# Shaping a nanobody interface against a Lysobacter DUF4440 protein

An aspartate in a loop of the DUF4440 domain-containing protein from Lysobacter was the most distinctive residue of the target site, meeting both charged and aromatic side chains of the starting nanobody. All structures described here were computed rather than measured, as was every verdict on whether a mutation strengthened binding, weakened it or left it alone.

Target sequence: MRRFLTLVAILLVLSGCSRTPPEQALRRTIAQMQTAIEERDASTLADGVAQDFIGPDGMDRKAAQRLAAVVFLQNKQVGVTLGPLDIKLQPGGATVRCTAAMTGGDSALLPTSGEIYDVTMQWRQDGDDWELVSAEWEPKL

Starting nanobody: QVQLVESGGALVQPGGSLRLSCAASGFTSPPSLIRWYRQAPGKEREWVAGMLGRTGSTSYEDSVKGRFTISRDDARNTVYLQMNSLKPEDTAVYYCNVFSDGEYWGQGTQVTVSS

The two are predicted to dock like this:
């Protein structure tokens, strides 16, 4: 039992010896938020959004949470596909641009909507963590 | 060089009004996000108001909604915070913040609300 705990402690230390590159950590955070949207997990989605977030039409973090909750109530399935991420790293932050295809509806038949957006996001780095500080989206089609 | 210079901080009585200015210079790209923060003694810096650079859409922290207004004058590269109905809890150093090709901060301006 002590030898197992010692091995676990050594493995944990070795796992913590390498730092995640900032861009890789940001890509992971974006993927986690994409998964949270598809799982309709408003709590996990909100955790990635900064308290000082501002979105379209003056949307704040609380308004973004309410929008997500409404969309999740109206749609039993939500799909999100991101095109290639154009990431520009900055001191303490990043600008991310991508195309996003979003679908919603009931799972049984046809999606009731499918839209493509040009998305621009501003991210702040906090240690190895990232938080979304602004987002803008425009319909592409 | 990017510079942000706040001005307009003063001592005012409760119920008074004050307009803060943030003069911006040296930007090579239009700001994408413009914000005001404040920090009271012994407290963490907190967000107050923000504006999207592209659309001019604004957002406010709950305690200042209806009392504070963020605005800008693009011709002068200046951002404003109009503060009305000031309260003692608004006492803080106020900071201008701009996101463009990086995040930039001003040095702050002191606002004191006291009778």
């Amino acid at each position: 039992m002590r030898r197992f705990l010692t091995l676990v402690a050594i493995l944990l230390v070795l796992s913590g010896c390498s730092r995640t590159p900032p861009e890789q950590a940001l890509r992971r955070t974006i993927a986690q938020m994409q998964t949270a949207i598809e799982e309709r997990d408003a709590s996990t989605l909100a955790d990635g959004v900064a308290q000082d977030f501002i979105g379209p039409d003056g949307m704040d973090r609380k308004a973004a949470q309410r929008l997500a909750a409404v969309v999740f109530l109206q749609n039993k399935q939500v799909g999100v596909t991101l095109g290639p991420l154009d990431i520009k790293l900055q001191p303490g932050g990043a600008t991310v641009r991508c195309t996003a295809a979003m679908t919603g509806g009931d799972s049984a038949l046809l999606p009731t909507s499918g839209e493509i957006y040009d998305v621009t996001m501003q991210w702040r780095q906090d240690g190895d963590d990232w938080e979304l500080v602004s987002a803008e989206w425009e319909p592409k089609l | 060089q990017v510079q942000l210079v706040e001005s307009g901080g003063a001592l005012v009585q409760p119920g008074g009004s004050l307009r803060l200015s943030c003069a911006a210079s040296g930007f090579t790209s239009p700001p994408s996000l413009i914000r005001w923060y404040r920090q009271a003694p012994g407290k963490e810096r907190e967000w107050v108001a923000g504006m999207l650079g592209r659309t001019g859409s604004t957002s406010y922290e709950d305690s200042v909604k209806g009392r504070f207004t963020i605005s800008r004058d693009d011709a002068r590269n200046t951002v404003y915070l109009q503060m009305n109905s000031l309260k003692p809890e608004d006492t803080a150093v106020y900071y201008c913040n701009v996101f463009s090709d990086g995040e930039y901060w001003g040095q702050g301006t002191q606002v004191t609300v006291s009778s």

Residues were numbered sequentially along each chain, without an antibody numbering scheme. The aspartate, target Asp52, formed a salt bridge with binder Arg35, accepted a hydrogen bond from binder Tyr37 and lay against binder Trp47. Target Ile54 followed in the same loop, and nearby strands presented Gln122, Val133 and Glu136. Each variant was made from the best design so far, called the parent sequence, and compared with it.

## CDR1 and the base of CDR2

The first variant changed binder proline 31 to isoleucine, at a CDR1 position with no persistent target contact. The mutation was expected to reduce affinity and was dropped. No reliable binding arrangement emerged, and the contacts offered no explanation.

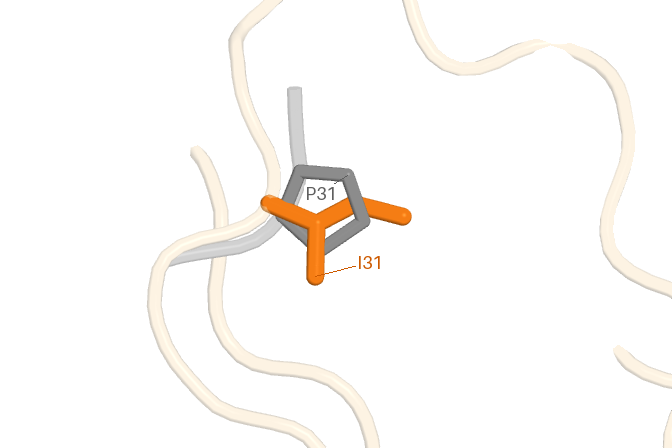
Proline 31 to isoleucine, with the old side chain gray and the new one orange; target residues, blue in close-ups, were too distant to be drawn. Each close-up shows one of several predicted models, with close polar atoms joined by dashes; the discussion ignores those that don't recur across predictions.

In CDR2, glycine 50, which only grazed target Ile54, was mutated to tyrosine. Predicted affinity fell, so the glycine stayed. The variant could not be placed on the target with confidence, possibly because an aromatic ring needed more room than the facing loop allowed.

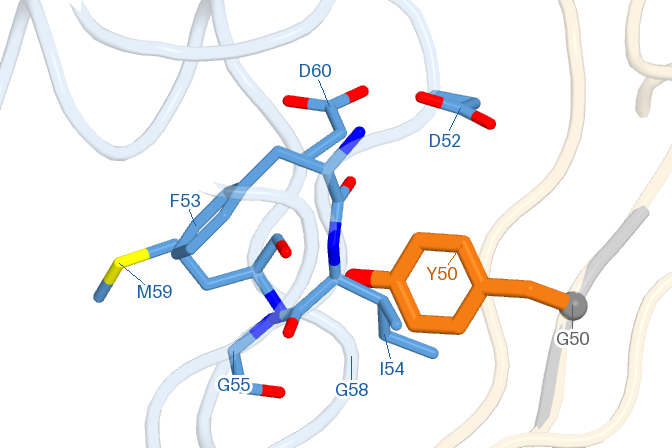
Glycine 50 to tyrosine, overlaid on the parent's pose, with target Asp52, Phe53, Ile54 and Gly58.

## CDR3 and CDR1 against the target's strands

One variant combined two CDR3 mutations, phenylalanine 99 to tryptophan and glutamate 103 to threonine. The phenylalanine had rested against target Val133, while the glutamate had brushed target Arg124. Together they were expected to enhance affinity, and both entered the parent sequence.

Binder Trp99 spread across target Gly93, Gln122, Trp123, Arg124 and Val133 and hydrogen-bonded to target Gln90, whereas binder Thr103 only skimmed target Pro91. Further hydrogen bonds joined binder Ser59 to the backbone of target Gly58, and the backbone of binder Ser100 to target Gln90. An indole offers more surface than a phenyl ring and adds a hydrogen-bond donor, which plausibly suited these strands, although neither mutation was tested alone.

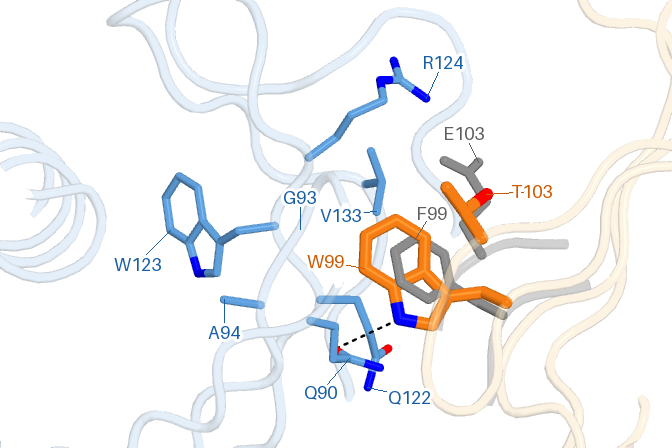
Phenylalanine 99 to tryptophan and glutamate 103 to threonine, with target Gln90, Gln122, Trp123, Arg124 and Val133.

Leucine 33 of CDR1, then lying against target Ile54 and Ser134, was changed to isoleucine. This mutation was also expected to enhance affinity and was carried forward. The isoleucine kept target Ser134 but exchanged Ile54 for Gln122. Nearby, binder Arg35 settled against target Asp52 and gained hydrogen bonds to the backbones of target Asp52 and Val133, while the CDR3 hydrogen bonds to target Gln90 disappeared. Moving the side-chain branch closer to the backbone may have let the arginine seat more closely.

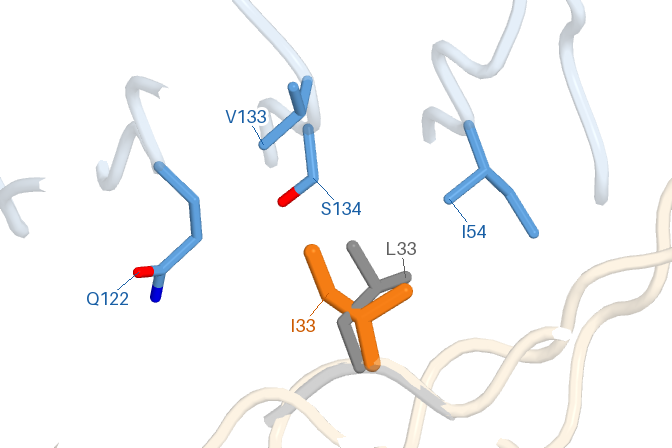
Leucine 33 to isoleucine, with target Ile54, Gln122, Val133 and Ser134.

## Around target Asp52 and Ile54

Binder leucine 52, a CDR2 residue in contact with target Ile54, Gly55 and Glu136, was mutated to lysine. The variant was expected to reduce affinity greatly and was discarded. It had no dependable pose. Although a lysine might have paired with the target glutamate, the leucine's compact nonpolar surface probably mattered more.

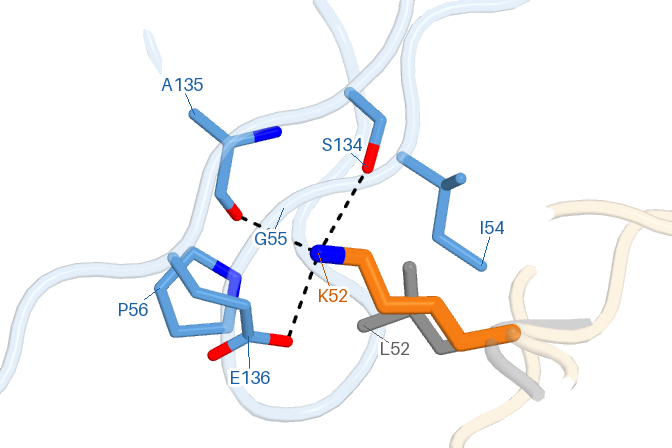
Leucine 52 to lysine, with target Ile54, Gly55, Pro56 and Glu136.

Leucine 52 to phenylalanine was then paired with serine 32 to arginine, at a CDR1 position that had lightly touched target Gln122. A large loss of affinity was predicted, and neither mutation was kept. The complex could not be modelled with confidence. Both replacements added bulk and may have crowded the interface, but their effects could not be separated.

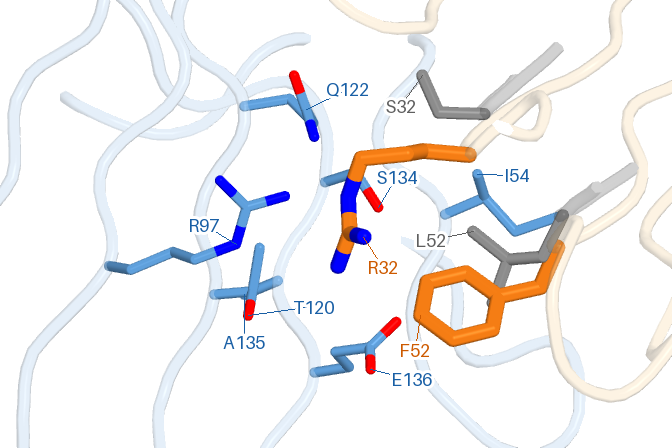
Leucine 52 to phenylalanine and serine 32 to arginine, with target Ile54, Arg97, Gln122 and Glu136.

Binder proline 31 to isoleucine was tried again in the updated parent sequence, where the proline still made no lasting target contact. This time affinity was expected to stay about the same, and the proline remained. The isoleucine did not engage the target either. Its earlier cost therefore seemed to depend on the surrounding sequence.

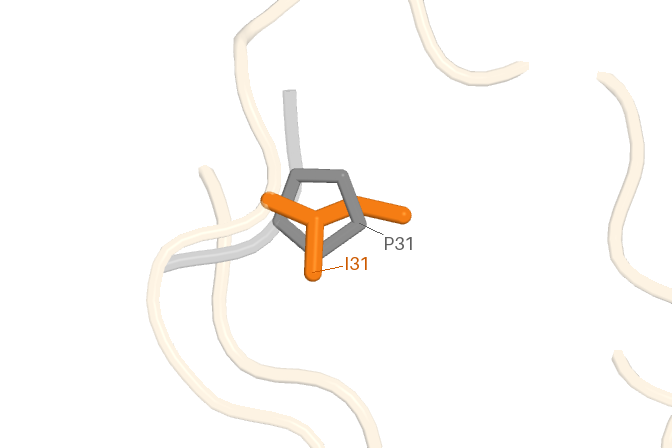
Proline 31 to isoleucine, with no target residue near enough to be drawn.

Arginine 35 to histidine altered the CDR1 residue that formed a salt bridge with target Asp52 and hydrogen-bonded to the backbones of target Asp52 and Val133, while lying near the like charge of target Arg124. The mutation was expected to reduce affinity sharply, so the arginine was retained. No trustworthy pose was found. Histidine is shorter and mostly uncharged at neutral pH, and any relief from repulsion was probably outweighed by the loss of reach and charge pairing.

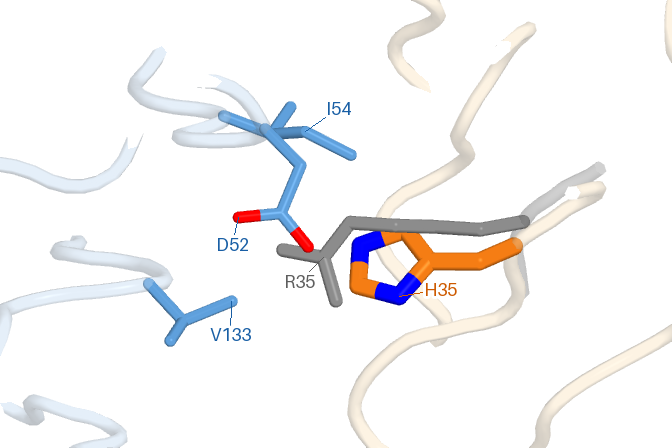
Arginine 35 to histidine, with target Asp52, Ile54 and Val133.

Another variant joined leucine 52 to isoleucine in CDR2 with glycine 102 to leucine in CDR3. The original leucine lay against target Ile54, Gly55 and Glu136, and the glycine had glancing contact with target Gln90 and Pro91. Computed affinity dropped steeply, leaving the parent sequence unchanged. With no convincing pose, the cause remained open: altered branching could have spoiled the CDR2 fit, or CDR3 could have needed the flexibility of glycine.

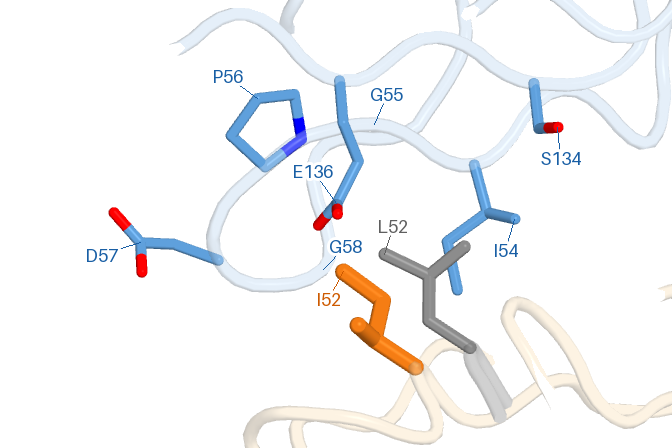
Leucine 52 to isoleucine, with target Ile54, Gly55, Ser134 and Glu136.

Binder arginine 35 to isoleucine came together with aspartate 101 to tyrosine. The arginine was the partner of target Asp52, whereas the CDR3 aspartate scarcely reached target Gln90 and Pro91. The pair was expected to reduce affinity substantially and was set aside. Its placement on the target was uncertain. Removal of the salt bridge was a likely cause, in keeping with the histidine variant, though the tyrosine may have contributed.

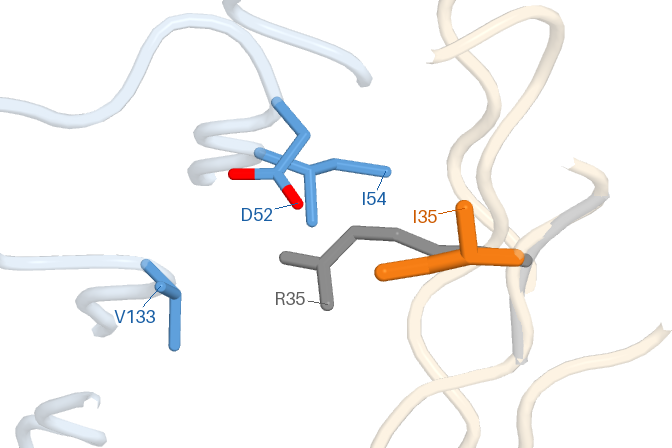
Arginine 35 to isoleucine, overlaid on the parent's pose, with target Asp52, Ile54 and Val133.

## Beside target Gln90 and Gln122

Serine 100 of CDR3, in marginal contact with target Gln90, was mutated to proline. The variant was expected to enhance affinity and became the parent sequence. The proline ring rested against target Gln90, and binder Ile33 gained contact with target Val133. Because proline restricts the backbone, it may also have steadied the loop next to binder Trp99.

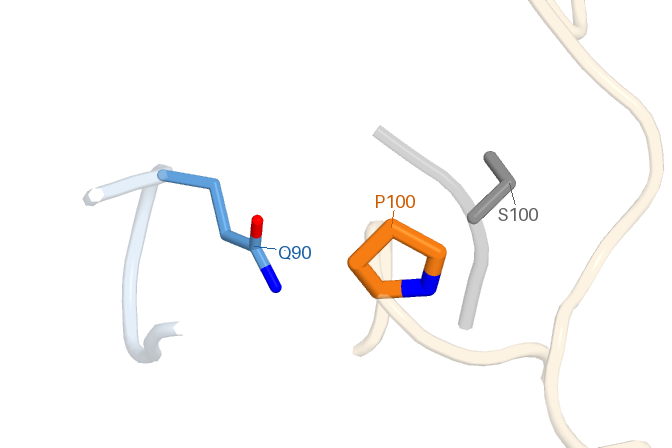
Serine 100 to proline, with target Gln90.

Binder leucine 52 to tyrosine was next combined with proline 100 to glutamine, replacing the side chains that met target Ile54 and Glu136 and target Gln90, respectively. Much weaker binding was predicted, and both mutations were rejected. The tyrosine lay against target Ile54, Gly55 and Pro56 and hydrogen-bonded to target Glu136, but the glutamine found no stable partner. Binder Ile33 lost contact with target Gln122 and Val133, and binder Ser59 lost its hydrogen bond to target Gly58. The local gains apparently failed to offset a loosening elsewhere, for which either mutation could have been responsible.

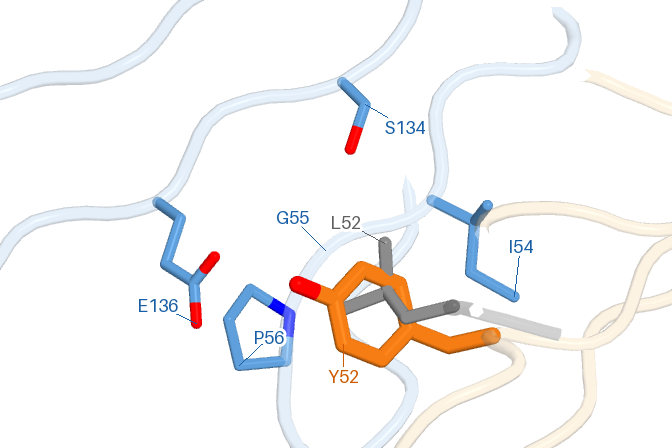
Leucine 52 to tyrosine, with target Ile54, Gly55, Pro56 and Glu136.

Serine 32 to leucine in CDR1 was accompanied by glycine 53 to alanine in CDR2. The serine had just reached target Gln122, and the glycine had no regular target contact. This combination was expected to enhance affinity and was adopted. The new residues engaged the target no more than the old ones, and binder Ile33 lost its contact with target Val133, so the contacts did not explain the gain. An effect on loop shape was possible.

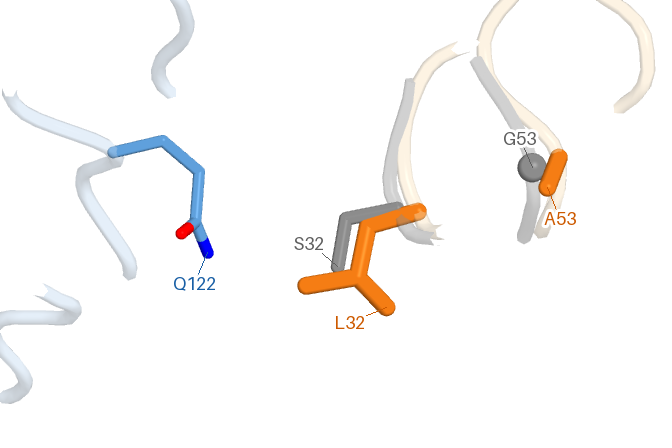
Serine 32 to leucine and glycine 53 to alanine, with target Gln122.

## CDR2 along the target's acidic loop

Binder serine 57, which sat against target Asp57, was changed to threonine. Lower affinity was expected, and the serine was kept. The threonine met the same aspartate, leaving no clear explanation in the contacts, although its extra methyl group may have fitted poorly beside a charged residue.

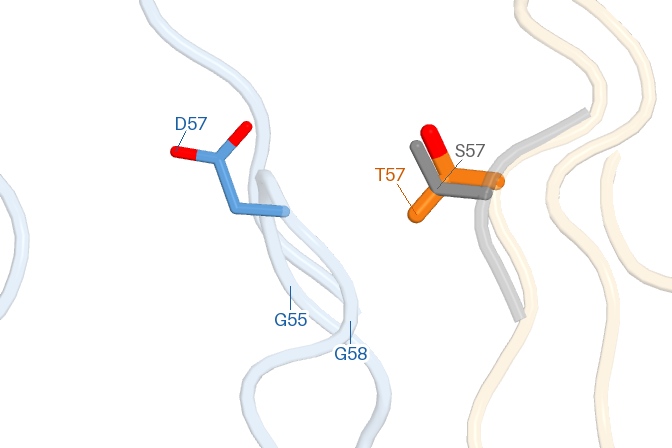
Serine 57 to threonine, with target Gly55, Asp57 and Gly58.

Binder glycine 50 to asparagine and serine 57 to tyrosine were made together, where the glycine had grazed target Ile54 and the serine had met target Asp57. The variant was expected to reduce affinity and was not carried forward. The asparagine contacted target Ile54 and hydrogen-bonded to the backbone of target Asp52, while the tyrosine stayed on target Asp57. However, binder Ile33 shifted from target Ser134 to Ile54, binder Arg35 lost its bond to the target Val133 backbone, and binder Arg54 lost its salt bridge with target Glu138. Added bulk at either position may have displaced the nanobody from the strands.

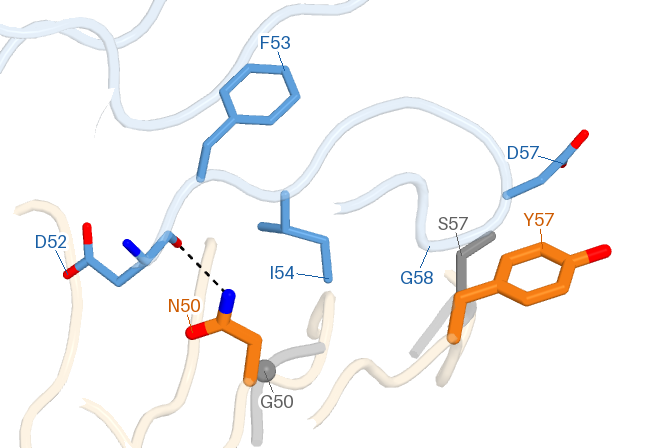
Serine 57 to tyrosine and glycine 50 to asparagine, with target Asp52, Ile54 and Asp57.

Serine 59 to aspartate changed a CDR2 residue that touched target Ile54 and Gly58 and hydrogen-bonded to the glycine's backbone. The mutation was expected to reduce affinity severely, and the serine stayed. No reliable complex was obtained. A charged aspartate cannot donate a hydrogen bond as serine does, and it may also have been repelled by target Asp60.

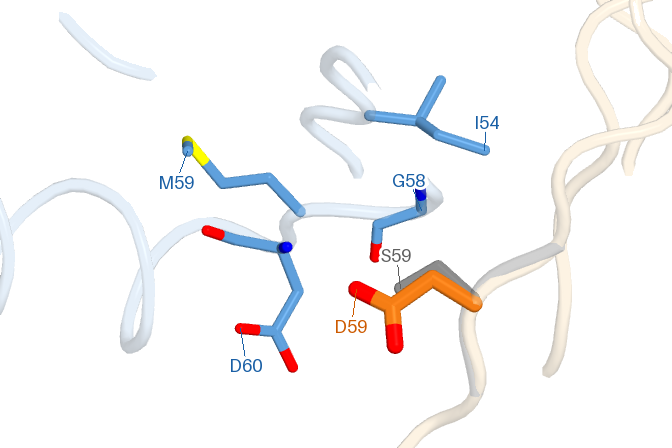
Serine 59 to aspartate, overlaid on the parent's pose, with target Ile54, Gly58, Met59 and Asp60.

## The interface as a whole

The best design carried serine 32 to leucine, leucine 33 to isoleucine, glycine 53 to alanine, phenylalanine 99 to tryptophan, serine 100 to proline and glutamate 103 to threonine. Together these were expected to enhance affinity greatly over the starting nanobody, and the interface was modelled with confidence.

Final nanobody: QVQLVESGGALVQPGGSLRLSCAASGFTSPPLIIRWYRQAPGKEREWVAGMLARTGSTSYEDSVKGRFTISRDDARNTVYLQMNSLKPEDTAVYYCNVWPDGTYWGQGTQVTVSS

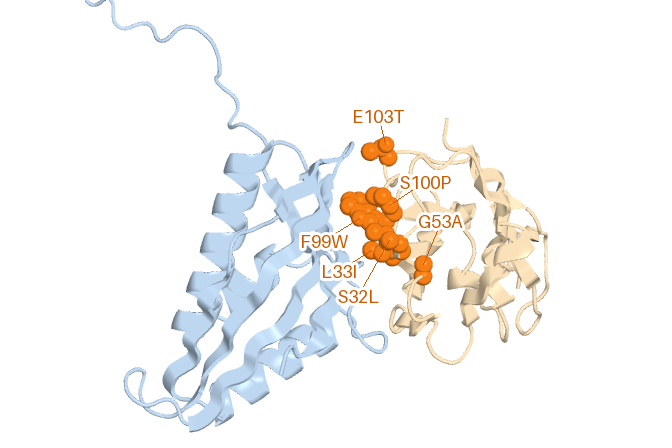
The final complex, with the target pale blue, the binder pale orange and the side chains that differ from the start shown as orange spheres.

The predictions favored a binder that met target Asp52 with a long, positive arginine at position 35 and covered target Ile54 and Glu136 with leucine at position 52. Against the strands, they favored a β-branched isoleucine at binder position 33 and a rigid proline at 100. A broad tryptophan at 99, introduced alongside Thr103, covered this surface and finally hydrogen-bonded to target Gln122. Binder Tyr37 and Trp47 also met target Asp52, and salt bridges linked binder Arg54 to target Glu136 and Glu138, binder Asp62 to target Lys62, and binder Lys65 to target Asp60, although these binder positions were never varied.

Along the acidic loop, the predictions preferred small, neutral binder residues: glycine at 50 and serine at 57 and 59. They argued against replacing Arg35, placing lysine at 52 or aspartate at 59, and enlarging 50 or 57. Aromatic residues and isoleucine at 52 also fared poorly, though they were tried only alongside other mutations.